# Side-chain replacements in an antibody Fv against a LURP-one-related protein

The target is a LURP-one-related family protein from Psychrosphaera, possibly a single domain of it.

Target sequence: MSRILTIRNKLLSLRGQMDINDEHDQSLFTAKGELSFIFSPTWRIFDSQNKLATIKKKKLTFRPTYSVRSIFGSYTVKRKLLSWTRQYYVVDGMYQGATAIGSLLDLAFTISHGDREISSASEKLISLRDTHVIVVNEDEEPDVLFTTVMMVIMQLDKKNDSVAVSD

Starting Fv, numbered sequentially along each chain: VH: EVQLVESGGGLVQPGGSLRLSCAASGFTLEFINIHWVRQSPGKGLEWVARIRVYSGRTRYADSVKGRFTISADTSKNTAYLQMNSLRAEDTAIYYCSRTDFIFRGGLPYWGQGTLVTVSS VL: DIQMTQSPILLSASVGDRVTITCRASQDIWEALAWYQQRTNGSPRLLIYSADKLQSGVPSRFSGSRSGTDFTLTISSLQPEDIADYYCQQFLKSHRTFGAGTKVEIK

Modelled complex:
Amino acid sequence: MSRILTIRNKLLSLRGQMDINDEHDQSLFTAKGELSFIFSPTWRIFDSQNKLATIKKKKLTFRPTYSVRSIFGSYTVKRKLLSWTRQYYVVDGMYQGATAIGSLLDLAFTISHGDREISSASEKLISLRDTHVIVVNEDEEPDVLFTTVMMVIMQLDKKNDSVAVSD
Amino acid sequence: EVQLVESGGGLVQPGGSLRLSCAASGFTLEFINIHWVRQSPGKGLEWVARIRVYSGRTRYADSVKGRFTISADTSKNTAYLQMNSLRAEDTAIYYCSRTDFIFRGGLPYWGQGTLVTVSS
Amino acid sequence: DIQMTQSPILLSASVGDRVTITCRASQDIWEALAWYQQRTNGSPRLLIYSADKLQSGVPSRFSGSRSGTDFTLTISSLQPEDIADYYCQQFLKSHRTFGAGTKVEIK
């Protein structure tokens, strides 16, 4: 049984806040920067009032590296430097060996752990204008939160790419 | 104040049916998860079922799947557990519990429980 | 299913003693473990979530720790009101499972 997540076109506010909604446009999660700045090194994911996860970008690393502590467990995410597509992989912890592979321009991605596909955003899941749809294949709370964490990380990493296509 | 009050327990013969209710007050049921957990001398605490009230999505323990149905009526701010084909091993105190939010690791809110006895 | 093996079944201690209860998961559950207290004729009360996080309103004498698949609830100085049954619970999977419980009593 799957779970649907949606993201508004304006995913990241100027004050470093992201909203993740369900299929009925009801808020599920809010990700907030610790210092209310877009470049905050620490971000937290909330359901309404409770902190579910903390994402901390590590300083002075060869690869962009994010440590994650969640209510279910902890893990570390790294970005692959030399890749045709933007790729992320989990090096330790509860999702060790998981990967996220995506297209930055189309907001299409697949998140997998071993042979199991956890979640994806695809061109076939068209919704309202300004809204993108992500499917979490198993409606298990750790997988939904992990997908949300990866979405936040991908957006933070996109903003940090100063040489990306400018608007 | 947040309260959960279970009702509907009682004595029933094997093969019979009961419907338990979990009346909520101090909060609205719509955006939460409701769990049923039972407790017996032989098996201790045993998780029974969960409903995500907003989406209607349910999960059941294998021991009750096909016999029990969890539901919620937001207009009455009440969750239900319909128990069919009852067996002696279903004898327990039944608690409803909730999380304040869609994802909550532990179960911070519990009712006082209602006793179900399945006996000839 | 993830089995939770709890020990001891019965623990007798004096007021002021340090009390330790253990819980072992049959597979990795990472930090997805909660501890509950249940007093006689009461409902379960959440003490600890995410292995070591203290629930609001719970006295600081309660603490939790994790080493691999082994989890520990500690009461640093046992009080008379701590006489209760204690349960661990995994919440990694929607099909939650509980330990069999530990009864704590005063000598």

Nothing here is measured: every structure and every effect on binding is a computed prediction.

## 1. VL E31V

Note: VL E31V is expected to leave binding about level with the starting design, our reference. Valine keeps the backbone hydrogen bond with target F72, and its packing shifts from target G73 to F72. The main chain seems to matter more here than the charge. The reference keeps E31.

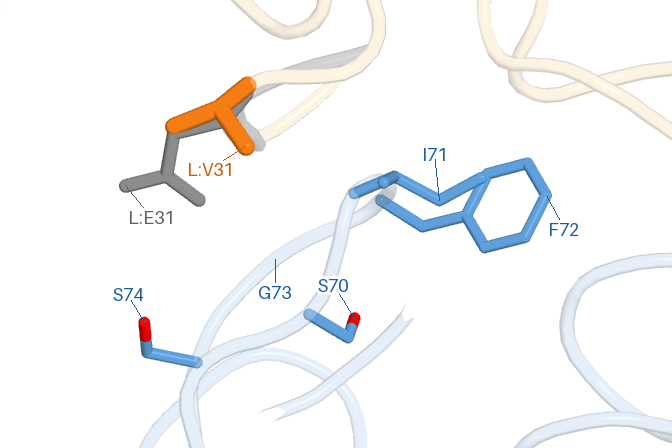
VL E31V beside target F72 and G73, with the old side chain gray, the new one orange and target residues blue. These views use one predicted model apiece and draw its polar contacts as dashes; the text counts only contacts that most of the models share.

## 2. VH Y54R and F103W, VL W30S and F91I

Looking at VH Y54R and F103W with VL W30S and F91I, the predicted verdict is strongly unfavorable. No reliable bound structure emerges. All the replaced residues are aromatics that lie against the target, including VL W30 on target G93 and M94, and VL F91 on target F72. None can be singled out.

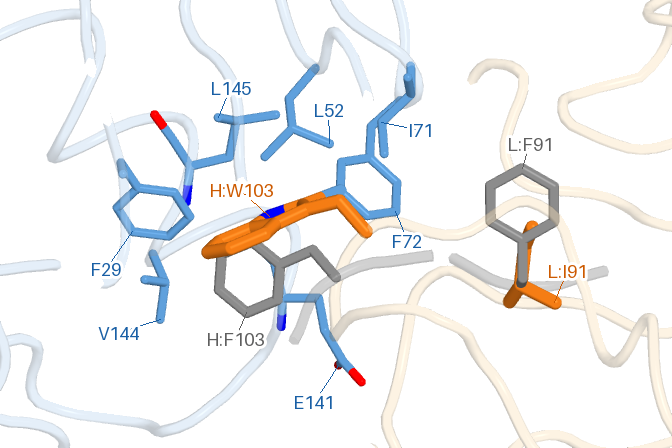
VH F103W and VL F91I near target F29, L52 and F72.

## 3. VH F103W

The binder bearing VH F103W is predicted to perform like the reference. Tryptophan preserves phenylalanine's packing against target F29, L52 and E141 and its backbone hydrogen bond to target D47, losing contact with V144. This largely hydrophobic patch apparently accepts a bigger ring without rewarding it, so F103 stays.

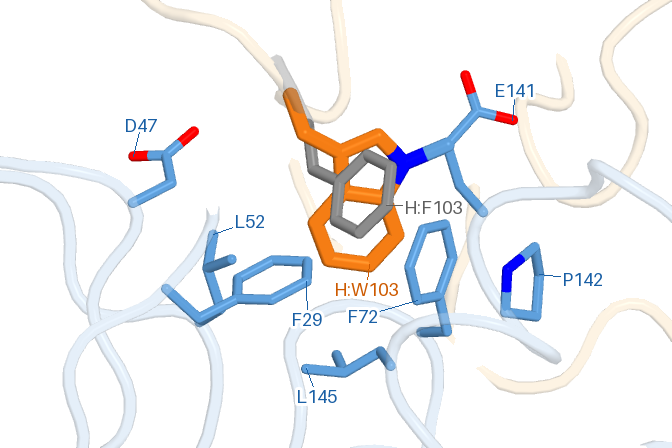
VH F103W among target F29, D47, L52 and E141.

## 4. VL S50R

Given VL S50R, predicted binding drops sharply. Serine rests against target I71 and hydrogen-bonds to its backbone, whereas the arginine variant cannot be placed with confidence. A long, charged side chain probably does not fit where a small hydroxyl meets the target's main chain.

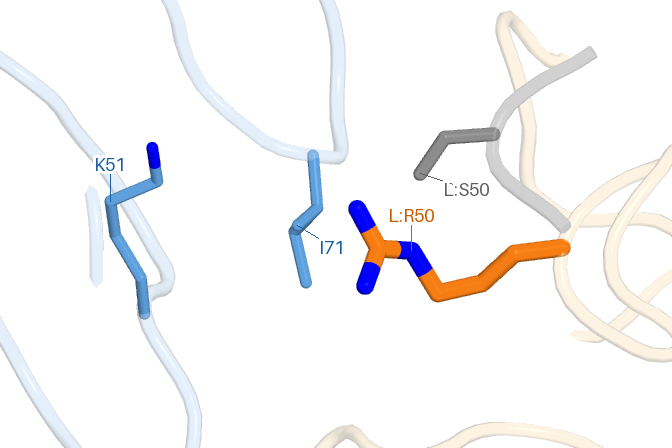
VL S50R next to target K51 and I71.

## 5. VH Y54H

Note: VH Y54H is expected to change binding little. Tyrosine packs against target H24 and Q26. Histidine retains H24, gives up Q26 and hydrogen-bonds to target D22. The gain and loss may cancel, and the reference is unchanged.

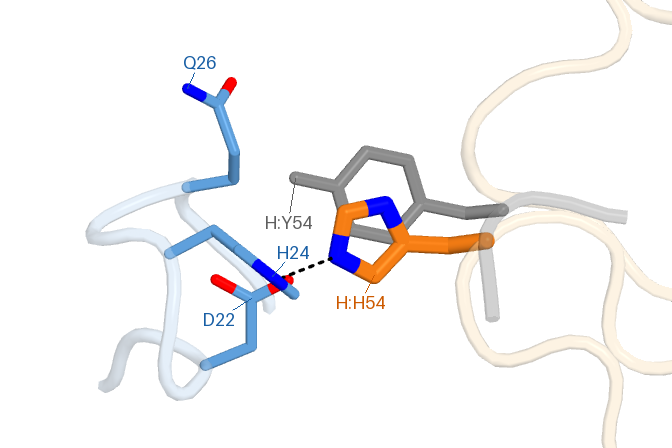
VH Y54H with target D22, H24 and Q26.

## 6. VH Y54R

Looking at VH Y54R alone, the predicted verdict is favorable. In place of tyrosine's packing on target H24 and Q26, arginine forms a salt bridge with D22 and both packs against and hydrogen-bonds to Q26. Its reach and full positive charge plausibly suit this polar patch better than either ring.

This variant becomes the reference. Since neither VH replacement in variant 2 is harmful alone, suspicion there falls on the VL replacements or on the combination.

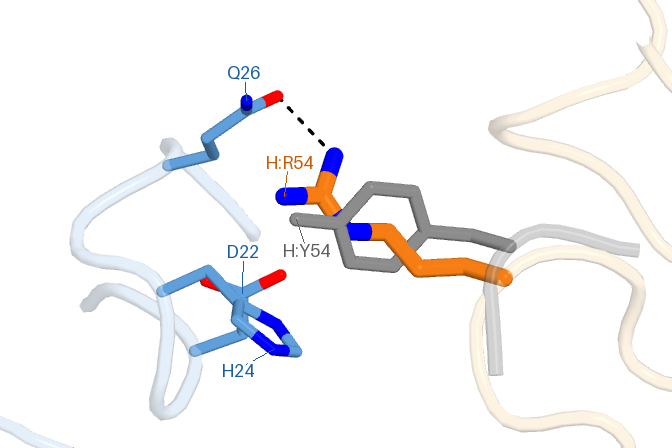
VH Y54R with target D22, H24 and Q26.

## 7. VH R52K and D100S, VL W30S and R96I

The binder bearing VH R52K and D100S with VL W30S and R96I is predicted to fall far below the reference. Its placement is uncertain. In the reference, VH R52 forms salt bridges with target D139 and E141, VL R96 also pairs with E141, and VH D100 only grazes the target. Disturbing those charge pairs could be costly, but so could losing the VL W30 ring.

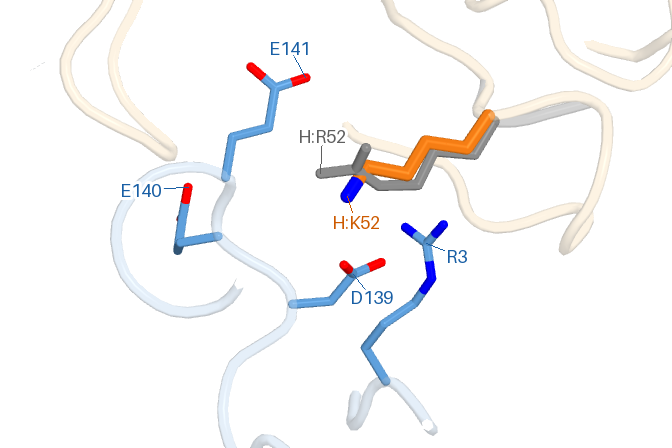
VH R52K, overlaid on the earlier pose, near target R3, D139 and E141.

## 8. VH R52N, R54Q and F103N, VL A32K

Given VH R52N, R54Q and F103N with VL A32K, predicted binding drops steeply. No dependable complex is modelled. Neutral amides replace the arginines that pair with target D22, D139 and E141, and a polar group replaces the VH F103 ring. Lysine also adds bulk where VL A32 sits against target F72. Any of these could contribute.

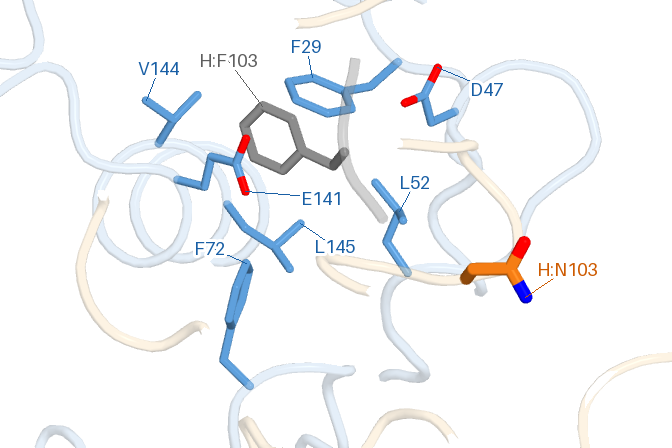
VH F103N, overlaid on the earlier pose, among target F29, L52, F72 and L145.

## 9. VH R52K, VL E31Y, A32Y and L92F

Note: VH R52K with VL E31Y, A32Y and L92F is expected to weaken the complex greatly. There is no trustworthy structure to inspect. VL E31 and A32 both make backbone hydrogen bonds with target F72, so new rings might crowd that close approach, while VL L92 has little contact to lose. Lysine may also substitute poorly for arginine's broad, forked charge.

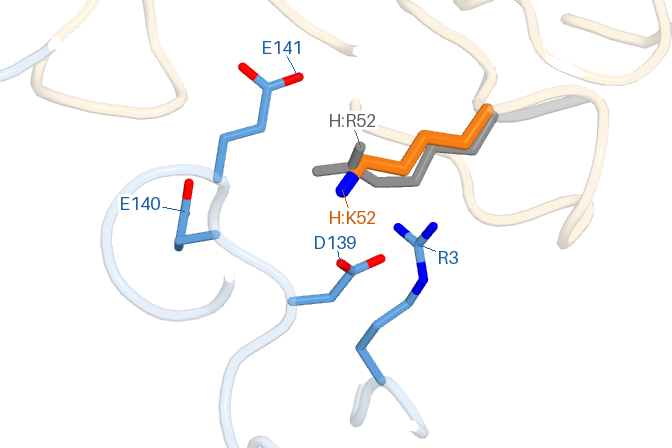
VH R52K, overlaid on the earlier pose, beside target D139, E140 and E141.

## 10. VH F31Y, F101I and G105L, VL S94Y

Looking at VH F31Y, F101I and G105L with VL S94Y, the predicted verdict is strongly unfavorable. Yet the new VH residues pack more closely, against target Q26, D47 and I71 respectively. VL Y94 keeps the backbone hydrogen bond to target E140 but loses serine's side-chain bond, and VH R59 loses its salt bridge to E140. Extra packing may not repay those polar losses, or the loop may need its glycine.

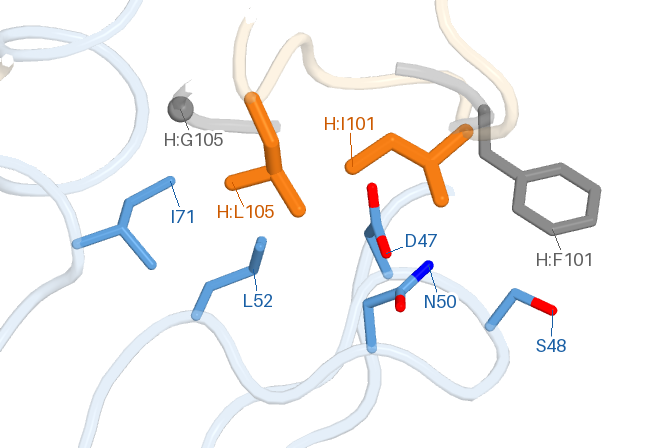
VH F101I and G105L near target D47 and I71.

## 11. VH G105R

The binder bearing VH G105R is predicted to underperform the reference by a wide margin. Glycine scarcely reaches target I71, while arginine packs against N50 and I71, so the contacts do not explain the loss. Perhaps CDR-H3 needs glycine's flexibility or small size.

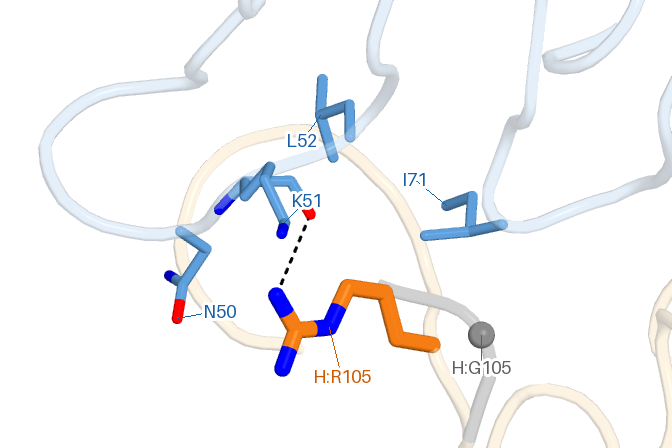
VH G105R beside target N50 and I71.

## 12. VH R57S, I102T and R104L, VL K93W

Given VH R57S, I102T and R104L with VL K93W, predicted binding rises. VH S57 hydrogen-bonds to target D139, replacing arginine's salt bridge there and its contacts with M1 and S2. VH T102 keeps the packing on target L28 and D47, adds F29, and bonds to D47 through its hydroxyl rather than its backbone. VH L104 packs against target N50 instead of hydrogen-bonding to it.

VL W93 lies against target E140 and P142, where lysine made only glancing contact with E140, and VH R59 gains a salt bridge to target E138. The credit cannot be divided, and all four replacements enter the new reference.

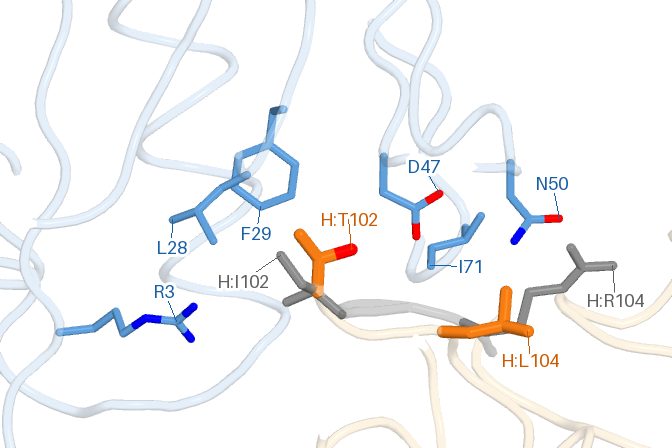
VH I102T and R104L near target L28, F29, D47 and N50.

## 13. VH G105R on the new reference

Note: VH G105R is expected to weaken this complex. Arginine now forms a salt bridge with target D47, and VL L92 gains packing on target F72 and P142. However, VH L104 leaves target N50, VL E31 leaves G73, and VL A32 loses its backbone bond with F72. Accommodating the side chain seems to disturb contacts across both chains.

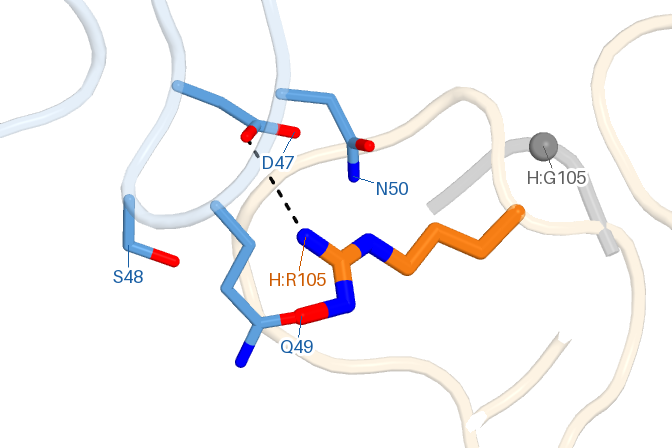
VH G105R near target D47 and N50, with the previous binder overlaid on the new pose.

## 14. VH R52S and Y109T, VL A32V and F91L

Looking at VH R52S and Y109T with VL A32V and F91L, the predicted verdict is heavily unfavorable. The binding geometry is unresolved. Serine cannot reproduce the VH R52 salt bridges, and both VL replacements reshape the surface holding target F72. VH Y109 merely brushes target Q49, making it a less obvious suspect.

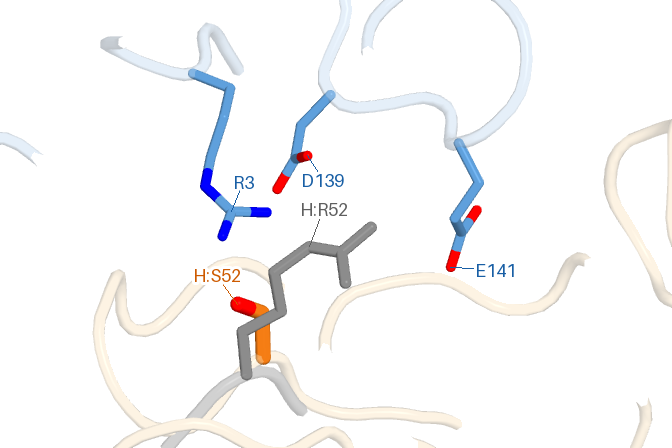
VH R52S, overlaid on the earlier pose, near target R3, D139 and E141.

## 15. VH R54S, S57Y, R59H and L104N

The binder bearing VH R54S, S57Y, R59H and L104N is predicted to underperform the reference. VH S54 and N104 make no lasting target contact, and VH H59 gives up the salt bridges to target E138 and E140. VH Y57 trades its hydrogen bond for packing on target M1, S2 and D139. Elsewhere, VH N33 gains a hydrogen bond to target E141 and VH T102 leaves L28. The lost charge pairs, including that with target D22, are a plausible cause.

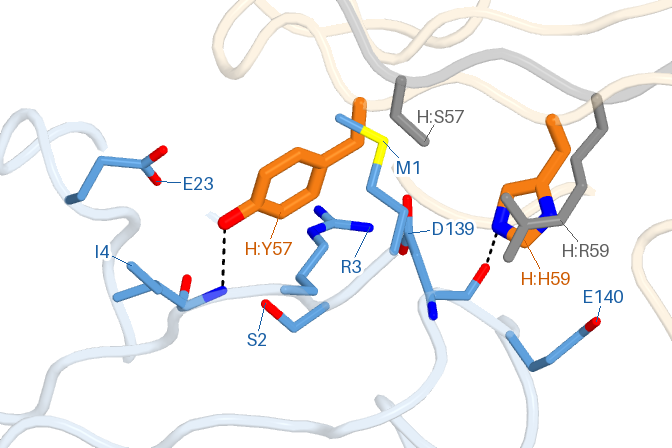
VH S57Y and R59H near target M1, S2, D139 and E140.

## 16. VH F101E

Given VH F101E, predicted binding drops. Phenylalanine only skims target S48, whereas glutamate forms a salt bridge with target R3, and VL L92 gains contact with target P142. These contacts do not account for the decline, though stripping water from a carboxylate may cost more than the bridge returns.

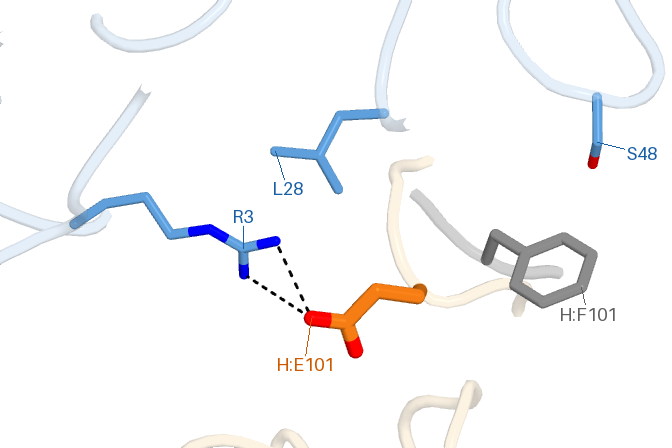
VH F101E with target R3, L28 and S48.

## The resulting design

Variant 12 is the best overall, carrying VH Y54R, R57S, I102T and R104L with VL K93W. It is predicted to bind far better than the start, with moderate confidence in the modelled interface.

Final sequences: VH: EVQLVESGGGLVQPGGSLRLSCAASGFTLEFINIHWVRQSPGKGLEWVARIRVRSGSTRYADSVKGRFTISADTSKNTAYLQMNSLRAEDTAIYYCSRTDFTFLGGLPYWGQGTLVTVSS VL: DIQMTQSPILLSASVGDRVTITCRASQDIWEALAWYQQRTNGSPRLLIYSADKLQSGVPSRFSGSRSGTDFTLTISSLQPEDIADYYCQQFLWSHRTFGAGTKVEIK

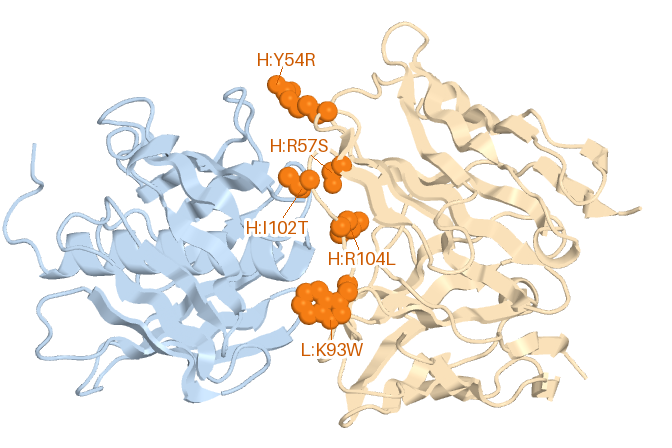
The whole final complex, with the target pale blue, the binder pale orange and side chains that differ from the start as orange spheres.

## What this target wants

The predictions favor positive charge facing the target's acidic residues. Arginine at VH 54, opposite target D22, is the only gain traced to a single replacement. VH R52 and R59 and VL R96 pair with the target's E138–E141 loop, supported by the hydroxyls of VH S57 and VL S94. Every variant replacing one of those three arginines fares worse, though always alongside other changes.

The modelled interface also favors an aromatic at VH 103 against target F29, with VL W30 on target M94 and VL F91 on target F72. VH T102, VH L104 and VL W93 are supported as part of a group.

Where the chains approach closely, the predictions favor staying small: serine at VL 50, glycine at VH 105 and, less certainly, alanine at VL 32. They argue against arginine at VL 50 or VH 105 and glutamate at VH 101, even when a new salt bridge appears.